# An antibody Fv against a Eubacteriales acyl carrier protein

The serine of an Asp-Ser-Leu motif, where acyl carrier proteins bear their phosphopantetheine arm, marks this site. The target is an acyl carrier protein from Eubacteriales, and the binder is an antibody Fv. All structures and binding effects here are computed, not measured, and may be mistaken.

Target sequence: MTIENIKKILADQLYIDINDISEDSDIIDDLGADSLDIAELIMSVEEEYGIIVTDERLMGIRTIGQLTDLLNETV

Starting design: VH: EVQLQESGPSLVKPSQTLSLTCSVTGVRIGLLQLNWIRKFPGNKFEYMGYINQGGSTYYNPSLKSRISFTRDTSKNQFYLKLNSVTTEDTATYYCAIGDLHIWGAGTTVTVSS VL: DVVMTQSPVSLPVSLGDQASISCRSSQSLLDSKGRNHLHWFLQKPGQSPKLLIYKRRPAYSGVPDRFSGSGSGTDFTFKISRVEAEDLGVYFCFQNLHLPPTFGGGTKLEIK

A model of the two together, with the target as the first chain:
């Protein structure tokens, strides 16, 4: 799982330019995602990589870097 | 496909507690903003409040002493309780997720003697 | 509470006409990041509301190109370039920048 793969998914979902996304971008405050956008992102990642990420582990995640780190730990 | 469905009584007597369930399929609710909205006769919507990830709630001040939300993430359901109803609570009640992206079908509740 | 005022209350049209609906808010809906928290719903008879415009952009990829939202701050407009029969119903604006979130009173789009 790479930050670039997560950026591509978010750019497509939010209709934003991938070049405006950084690993420090706040998914909600900087990128304008809502809770459904985040849930759909997680579902997309789970389907692609065959993993399950629990809701407890996702609480407090705000940036793309934090999300990427969590997903790589879930292996 | 994400779907929401409200369930509960269609008739409630004044002074009783209205209890509604929203059942969600196609997405896990644990990370979602979970909303209740009602529509009065005459096309007037009222946002009732939300329960968010982590279980935090917001209630419209017009209802805060009478209303409570809970959820059960294992059943993928969330719930509305509205105490001490009057005929002015007669409305169609909707659940919705996110910033109101997807709504349930709605359930009409009549408060009458 | 932020008051959302829609006009007109009823908008009779012929199929193929352009339609325009106004929504004014009593407070600015512009956040510090330049986003307007103003949304448009359609409720057809017997159906639940359907989000069409989210923060002035299409809410999903299937929203027809004939629908658009514009405006900023306190004055917003929803337009249909060519009305089709499937567009009939009641349109609502909605803000969720200020708590409690609030809806406009609705605009009924109907055939002349």
């Amino acid at each position: 799982m790479t930050i670039e793969n997560i950026k591509k998914i978010l750019a497509d979902q939010l209709y934003i330019d991938i070049n405006d996304i950084s690993e420090d971008s706040d998914i909600i405050d900087d990128l304008g995602a809502d809770s459904l956008d985040i849930a759909e992102l997680i579902m997309s990642v789970e389907e692609e990589y065959g993993i399950i990420v629990t809701d407890e582990r996702l609480m407090g995640i705000r940036t793309i870097g934090q999300l990427t780190d969590l997903l790589n730990e879930t292996v | 496909e994400v779907q929401l469905q409200e369930s509960g009584p269609s008739l409630v007597k004044p002074s009783q507690t209205l209890s509604l369930t929203c059942s969600v399929t196609g997405v896990r609710i644990g990370l979602l903003q979970l909303n209740w909205i009602r529509k009065f006769p005459g096309n007037k919507f009222e946002y009732m409040g939300y329960i968010n990830q982590g279980g935090s709630t917001y209630y419209n001040p017009s209802l805060k002493s009478r209303i409570s939300f809970t959820r059960d993430t294992s059943k993928n359901q969330f719930y509305l309780k509205l105490n001490s109803v009057t005929t002015e609570d007669t409305a169609t009640y909707y659940c919705a997720i996110g910033d109101l992206h997807i709504w349930g079908a709605g359930t009409t509740v009549t408060v009458s003697s | 509470d932020v008051v959302m005022t829609q006009s007109p209350v009823s908008l009779p049209v012929s199929l193929g006409d352009q339609a325009s609906i106004s929504c004014r808010s009593s407070q600015s809906l512009l956040d510090s990041k330049g986003r307007n928290h103003l949304h448009w719903f359609l409720q057809k008879p017997g159906q639940s509301p359907k989000l069409l415009i989210y923060k002035r952009r299409p809410a999903y990829s299937g929203v027809p190109d004939r629908f658009s939202g514009s405006g900023s701050g306190t004055d917003f407009t929803f337009k249909i370039s060519r009305v089709e029969a499937e567009d009939l119903g009641v349109y609502f604006c909605f803000q969720n920048l200020h708590l409690p979130p609030t809806f406009g009173g609705g605009t009924k789009l109907e055939i002349k």

Numbering runs sequentially along each chain, not by an antibody scheme. Binder residues are marked VH or VL, and unmarked residues belong to the target. Each variant is built on and compared with the template, the best design so far.

At the start, VH CDR-H3 covers Asp34 and Leu36, on either side of the motif's Ser35. CDR-H1 lies along Ala39, Met43 and Leu58, while VL meets the loop around Gly32.

## The VH loops and CDR-L2

VH G54D + G98S replaces glycines that only graze the target, the former at Met59 and the latter at Asp34, Ser35 and Leu36. Predicted affinity is essentially unchanged, and the template stays. VH Asp54 rests against Met59 and VH Ser98 hydrogen-bonds to Ser35 and the Leu36 backbone, but VH Asp99 loses its hold on Asp34 and VH Leu31 leaves Leu58. Gains and losses may cancel.

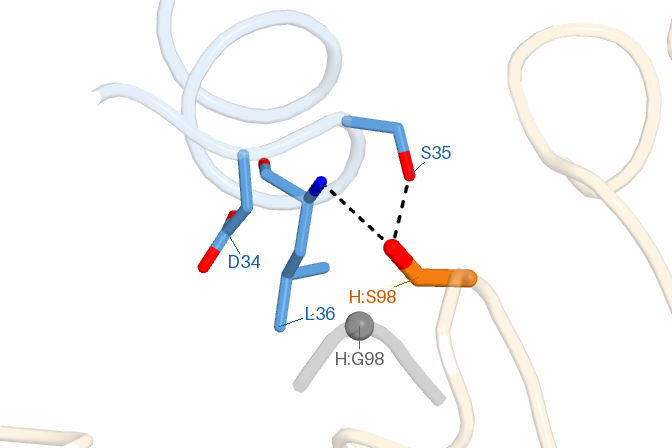
VH G98S beside Asp34, Ser35 and Leu36, with the old side chain gray, the new one orange and target residues blue. These views use one predicted model apiece and draw its polar contacts as dashes; the description keeps to bonds found in a majority of the models.

In VH R28F + G30Y, the arginine forms salt bridges with Glu46 and Asp55 and hydrogen-bonds to the Val53 backbone, while the glycine brushes Asp55. The pair is predicted to diminish binding. The variant cannot be placed reliably on the target, though phenylalanine could supply none of the arginine's polar bonds.

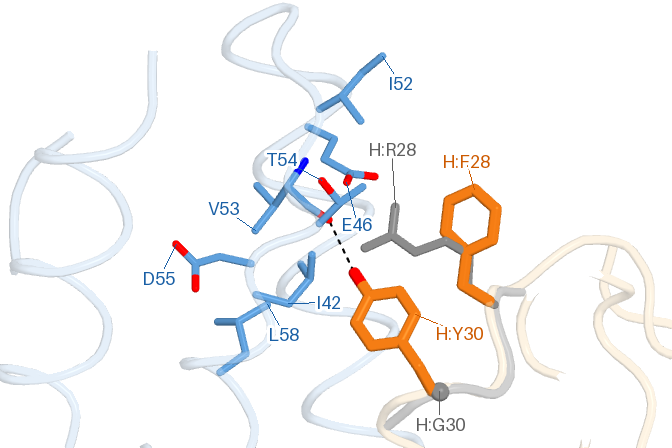
VH R28F + G30Y near Glu46, Val53 and Asp55.

VL Y54Q + Y60R changes a framework tyrosine skimming Gly32 and Asp34 and a CDR-L2 tyrosine skimming Tyr15. The result is a large predicted gain, and this variant becomes the template. VL Arg60 forms a salt bridge with Glu40, while VL Gln54 remains in light contact. A positive charge on this acidic surface is the likelier cause, although the substitutions are not separated.

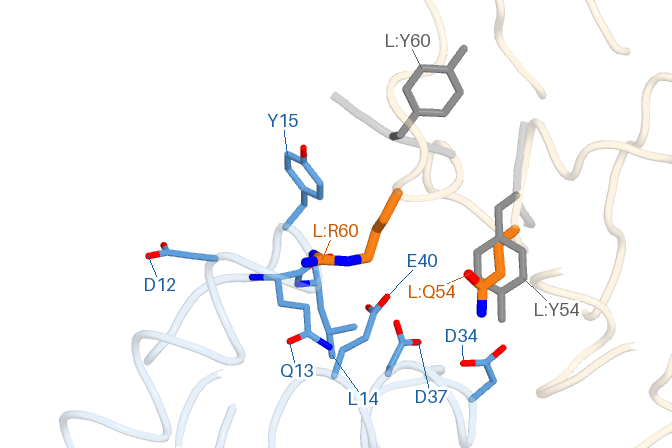
VL Y54Q + Y60R near Tyr15, Asp34, Asp37 and Glu40.

## The hydrophobic patch and the Asp-Ser-Leu motif

VH Leu31 now nestles among Ala39, Ile42, Leu58 and Met59, and VL Arg57 hydrogen-bonds to the backbone of Leu14 and Gly32. VH L31F + VL R57P is computed to be unfavorable. The phenylalanine keeps most of the patch but misses Ile42, and proline cannot donate the arginine's hydrogen bonds. Either could account for the loss.

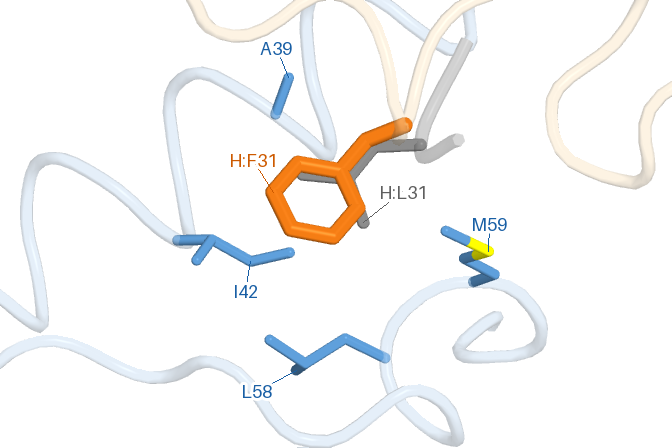
VH L31F among Ala39, Ile42, Leu58 and Met59.

VH D99Y + H101M alters CDR-H3. VH Asp99 lies against Asp34 despite their like charges and bonds to it through its own backbone, while VH His101 hydrogen-bonds to Asp34 and touches Leu36. Predicted affinity is much lower. VH Tyr99 keeps only the backbone bond, and VH Met101 keeps the packing without the hydrogen bond. Removing the repulsion apparently does not make up for the lost contacts.

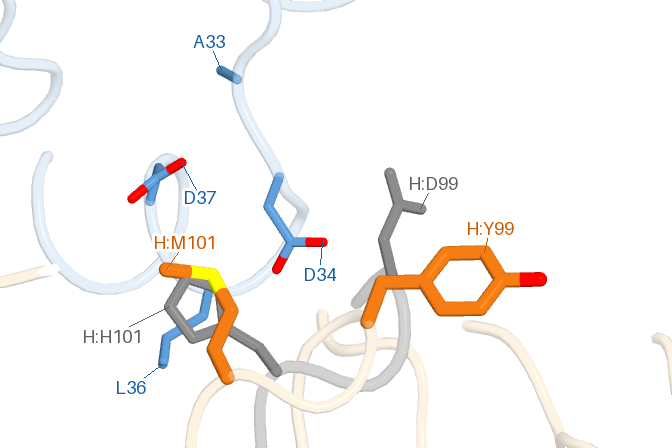
VH D99Y + H101M beside Asp34, Leu36 and Asp37.

VH L31F + G98N again replaces the leucine in the hydrophobic patch, along with the glycine grazing the motif. This variant is predicted to bind far worse. It has no dependable modelled placement, so contacts cannot explain the result.

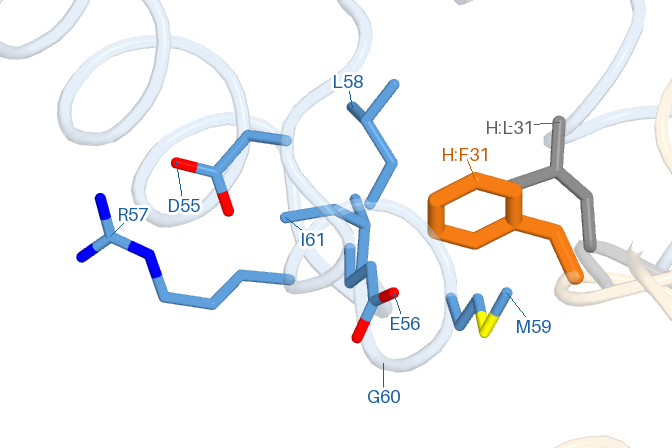
VH L31F, laid onto the template's pose, near Asp55, Leu58 and Met59.

VH H101I + VL R60N swaps the histidine bonded to Asp34 and the arginine paired with Glu40. A large predicted loss follows. VH Ile101 still touches Asp34 and Leu36 but has no polar group, and VL Asn60 offers only a backbone hydrogen bond to Tyr15. Leaving these carboxylates without their partners probably costs binding.

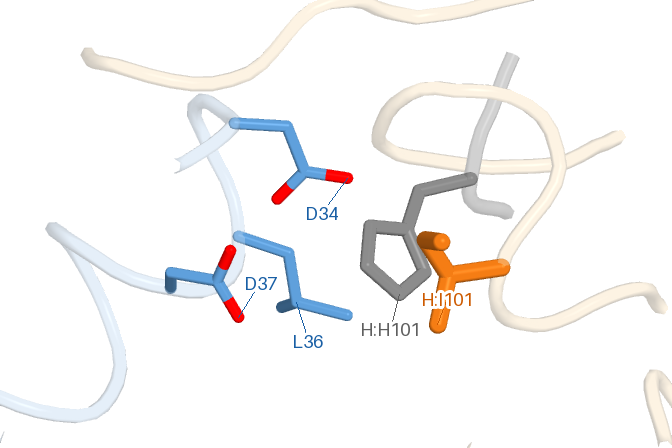
VH H101I beside Asp34, Leu36 and Asp37.

VH L31F + G98A + VL R57N changes the patch leucine, the glycine by the motif and the arginine bonded to the Leu14 and Gly32 backbone. The combination is computed to be strongly unfavorable. Its position on the target is too uncertain to interpret, and no single substitution can be blamed.

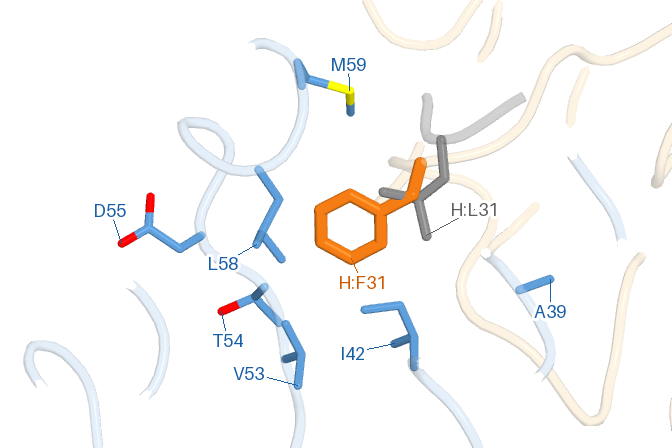
VH L31F near Ala39, Ile42, Leu58 and Met59.

VH G26E + L31R replaces a glycine at the edge of Met43 and, once more, the patch leucine. It is predicted to diminish binding sharply. VH Glu26 stays peripheral, while VH Arg31 bonds to the Val53 backbone and retains Leu58 but abandons Ala39, Ile42 and Met59. A charged side chain seems a poor match for this nonpolar surface.

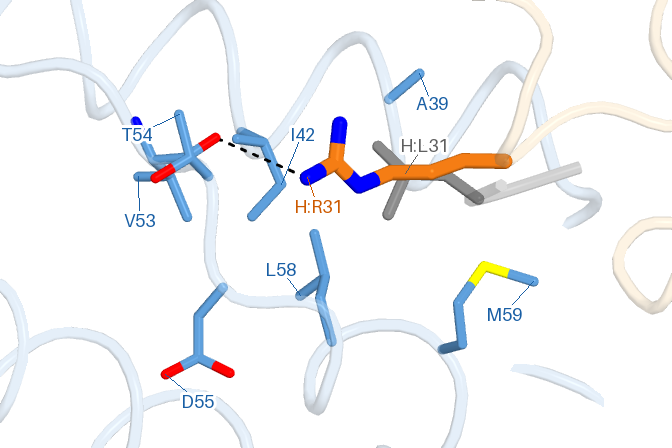
VH L31R near Ala39, Ile42, Val53 and Leu58.

VH R28L + G98M removes the arginine holding Glu46 and the Val53 backbone, and enlarges the glycine by the motif. Predicted affinity falls steeply, and no trustworthy pose emerges. Lost polar anchoring and crowding at the motif are both plausible causes.

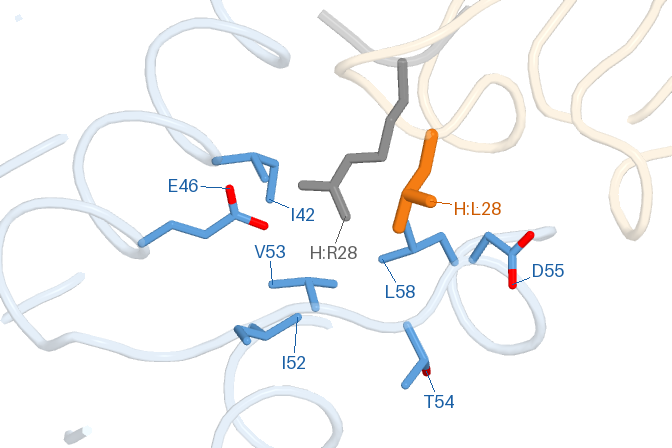
VH R28L near Glu46, Val53 and Asp55.

With VH G30Y + I102T, the glycine being replaced brushes Met59 and the isoleucine rests on Leu36. The variant is predicted to bind worse. VH Tyr30 gains contact with Met59, but VH Thr102 hardly reaches Leu36, suggesting that hydrophobic cover at the motif matters more than extra contact at the rim.

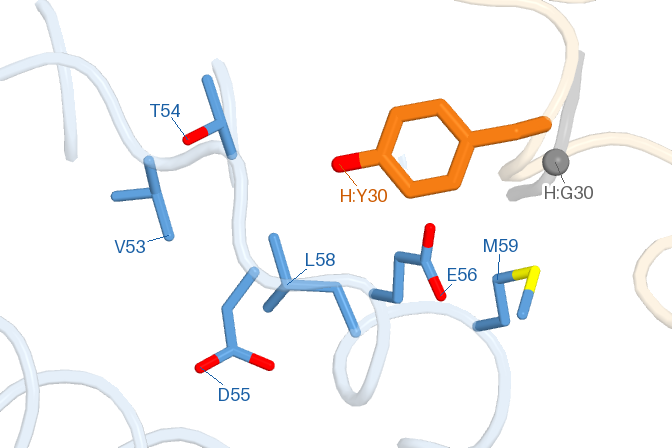
VH G30Y near Asp55, Leu58 and Met59.

## The acidic loop and its neighbors

VH G26E + VL R35K + Q54Y changes the glycine near Met43, an arginine that lies along Asp30, Leu31 and Gly32 and bonds to the Asp30 backbone, and the glutamine skimming Gly32 to Asp34 and Asp37. The outcome is a predicted loss. VL Lys35 keeps the hydrogen bond but not the packing, which may be the cost, as VH Glu26 and VL Tyr54 make only slight contact.

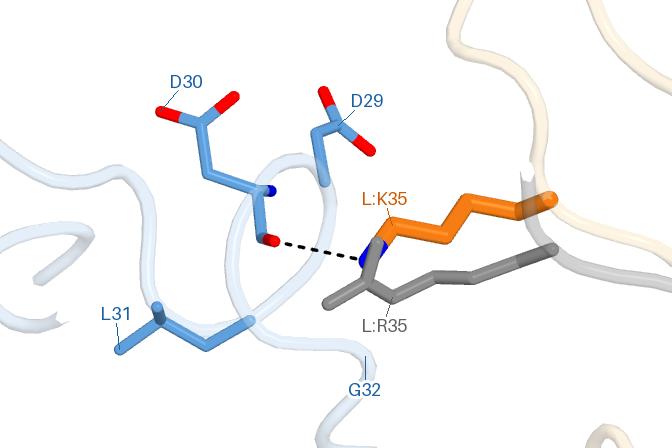
VL R35K beside Asp29, Asp30, Leu31 and Gly32.

VH G26E + H101R + VL Q54Y replaces the same glycine and glutamine, this time with the histidine that touches Asp34 and Leu36. It is predicted to boost binding and becomes the template. The pose shifts: VH Arg101 forms salt bridges with Asp34 and Asp37, VL Tyr54 settles against Ile28 and Asp34, and VH Leu31 trades Leu58 for Met43. VH Glu26 remains peripheral. Because the other substitutions also appear in the preceding variant, the arginine is the likeliest driver, its charge suiting the paired aspartates.

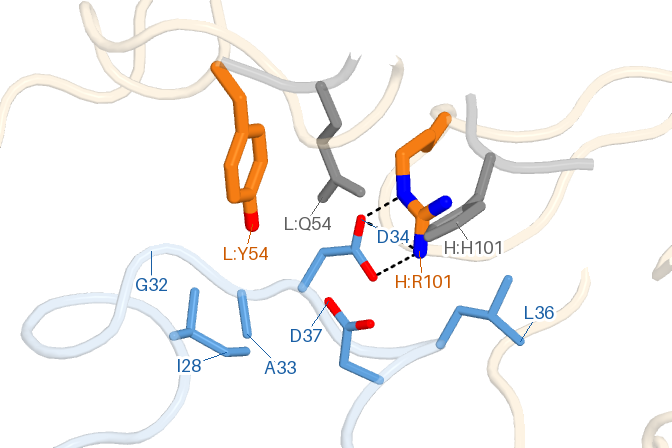
VH H101R + VL Q54Y near Ile28, Asp34, Leu36 and Asp37.

VL Y54F + K55N changes that tyrosine on Ile28 and Asp34, and a lysine that pairs with Asp29 but sits close to the like-charged Arg62. Predicted binding is about the same, so the template stands. VL Phe54 retains Ile28 alone, and VL Asn55 only grazes Asp29. Relief from repulsion may offset the lost salt bridge.

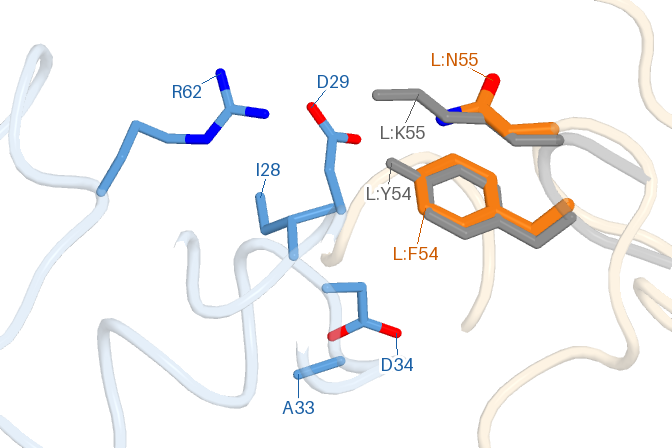
VL Y54F + K55N near Ile28, Asp29, Asp34 and Arg62.

VH R101H + VL R60Y restores two starting residues. VH Arg101 bridges Asp34 and Asp37, and in this pose VL Arg60 also pairs with Asp37 while lying along Leu14, Gly32 and Ala33. Predicted affinity is far lower. VH His101 regains its hydrogen bond to Asp34, but VL Tyr60 merely brushes Tyr15 and the salt bridges are gone. This supports the joint value of the arginines without ranking them.

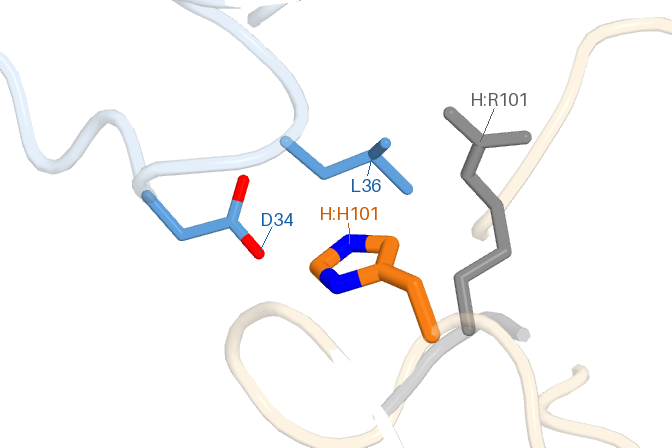
VH R101H beside Asp34 and Leu36, with the old binder laid onto the new pose.

VL R57Y + R60K replaces the arginine now bonded to the backbone of Ile28, Gly32 and Ala33, and the one paired with Asp37. The pair is computed to be unfavorable. VL Tyr57 finds no lasting contact, and VL Lys60 keeps the salt bridge but loses Leu14, Gly32 and Ala33. Keeping that charge pair is apparently not enough.

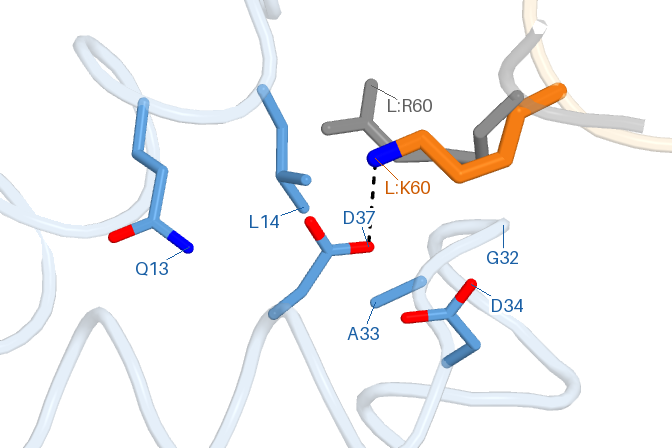
VL R60K near Leu14, Gly32, Ala33 and Asp37.

VH G54N + VL R35K changes the glycine grazing Met59 and the arginine that now forms a salt bridge with Asp29. Predicted affinity is higher, and both substitutions join the template. VH Asn54 rests against Met59, while VL Lys35 touches Asp29 without the salt bridge. The added packing may help, but the earlier aspartate at VH 54 also reached Met59 with no net gain, so the contacts explain this only in part.

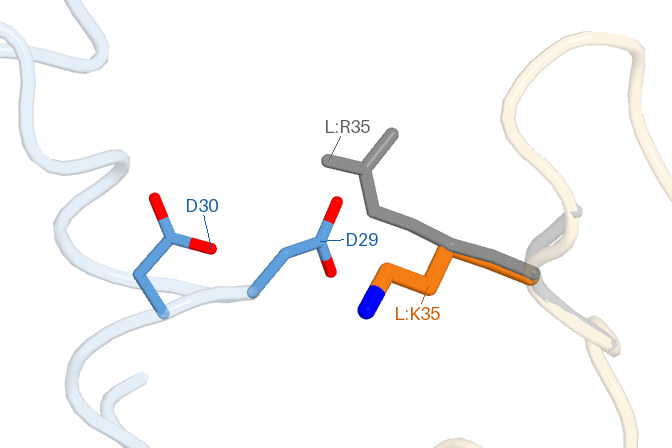
VL R35K beside Asp29 and Asp30.

VH V27T + VL R57L replaces a valine against Leu36 and Met43 and the arginine bonded to the loop backbone. The variant is predicted to bind much worse. VH Thr27 only skims the hydrophobic surface, and VL Leu57 makes no stable contact. Each probably gives up an interaction suited to its surroundings.

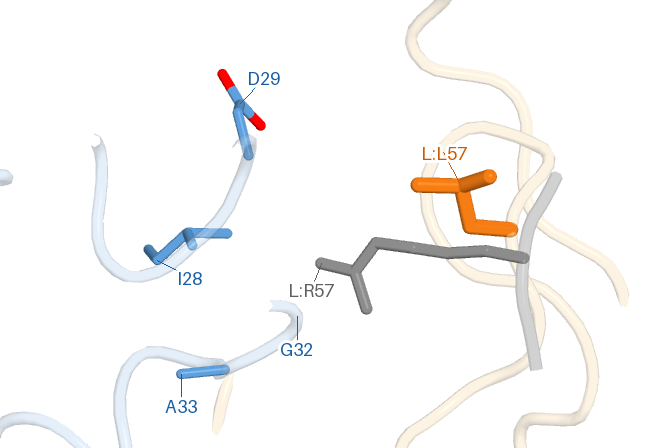
VL R57L near Ile28, Gly32 and Ala33.

## What the target wants

The best design carries VH G26E + G54N + H101R and VL R35K + Y60R, with VL Tyr54 restored. It is predicted to bind far better than the start, and its interface is modelled with confidence.

Final design: VH: EVQLQESGPSLVKPSQTLSLTCSVTEVRIGLLQLNWIRKFPGNKFEYMGYINQNGSTYYNPSLKSRISFTRDTSKNQFYLKLNSVTTEDTATYYCAIGDLRIWGAGTTVTVSS VL: DVVMTQSPVSLPVSLGDQASISCRSSQSLLDSKGKNHLHWFLQKPGQSPKLLIYKRRPARSGVPDRFSGSGSGTDFTFKISRVEAEDLGVYFCFQNLHLPPTFGGGTKLEIK

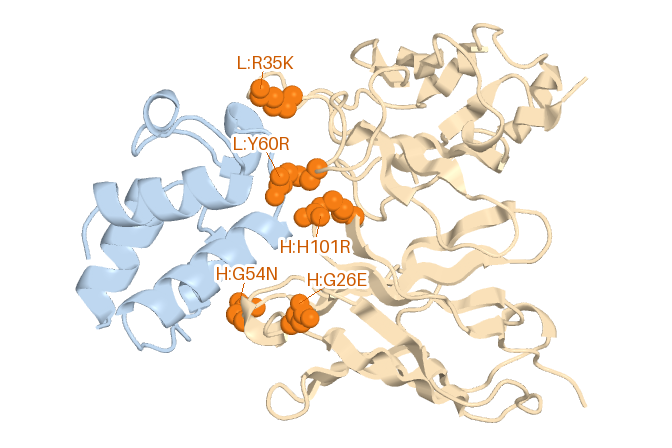
The final complex, with the target pale blue, the binder pale orange and side chains that differ from the start as orange spheres.

The predictions favor arginines facing the acidic and polar surface: VH Arg101 at Asp34 and Asp37, VL Arg60 at Asp37, VH Arg28 at Glu46 and the Val53 backbone, and VL Arg57 along the backbone of Ile28, Gly32 and Ala33. Charge appears less important at Asp29, where salt bridges from VL 35 or VL 55 can be given up without a net predicted loss.

They also favor aliphatic side chains on the hydrophobic face, with VH Val27, Leu31, Leu32 and Ile102 covering Leu36, Ala39, Ile42 and Met43. VH Asp99 hydrogen-bonds to Ser35, an aromatic ring at VL 54 meets Ile28, and CDR-H2, including VH Asn54, leans on Met59.

The computed losses argue against replacing those four arginines, putting phenylalanine or arginine at VH 31, or threonine at VH 27 or VH 102. At VH 98, only glycine and serine appear without a predicted loss. Every variant combines substitutions, so these preferences for single positions remain inferences.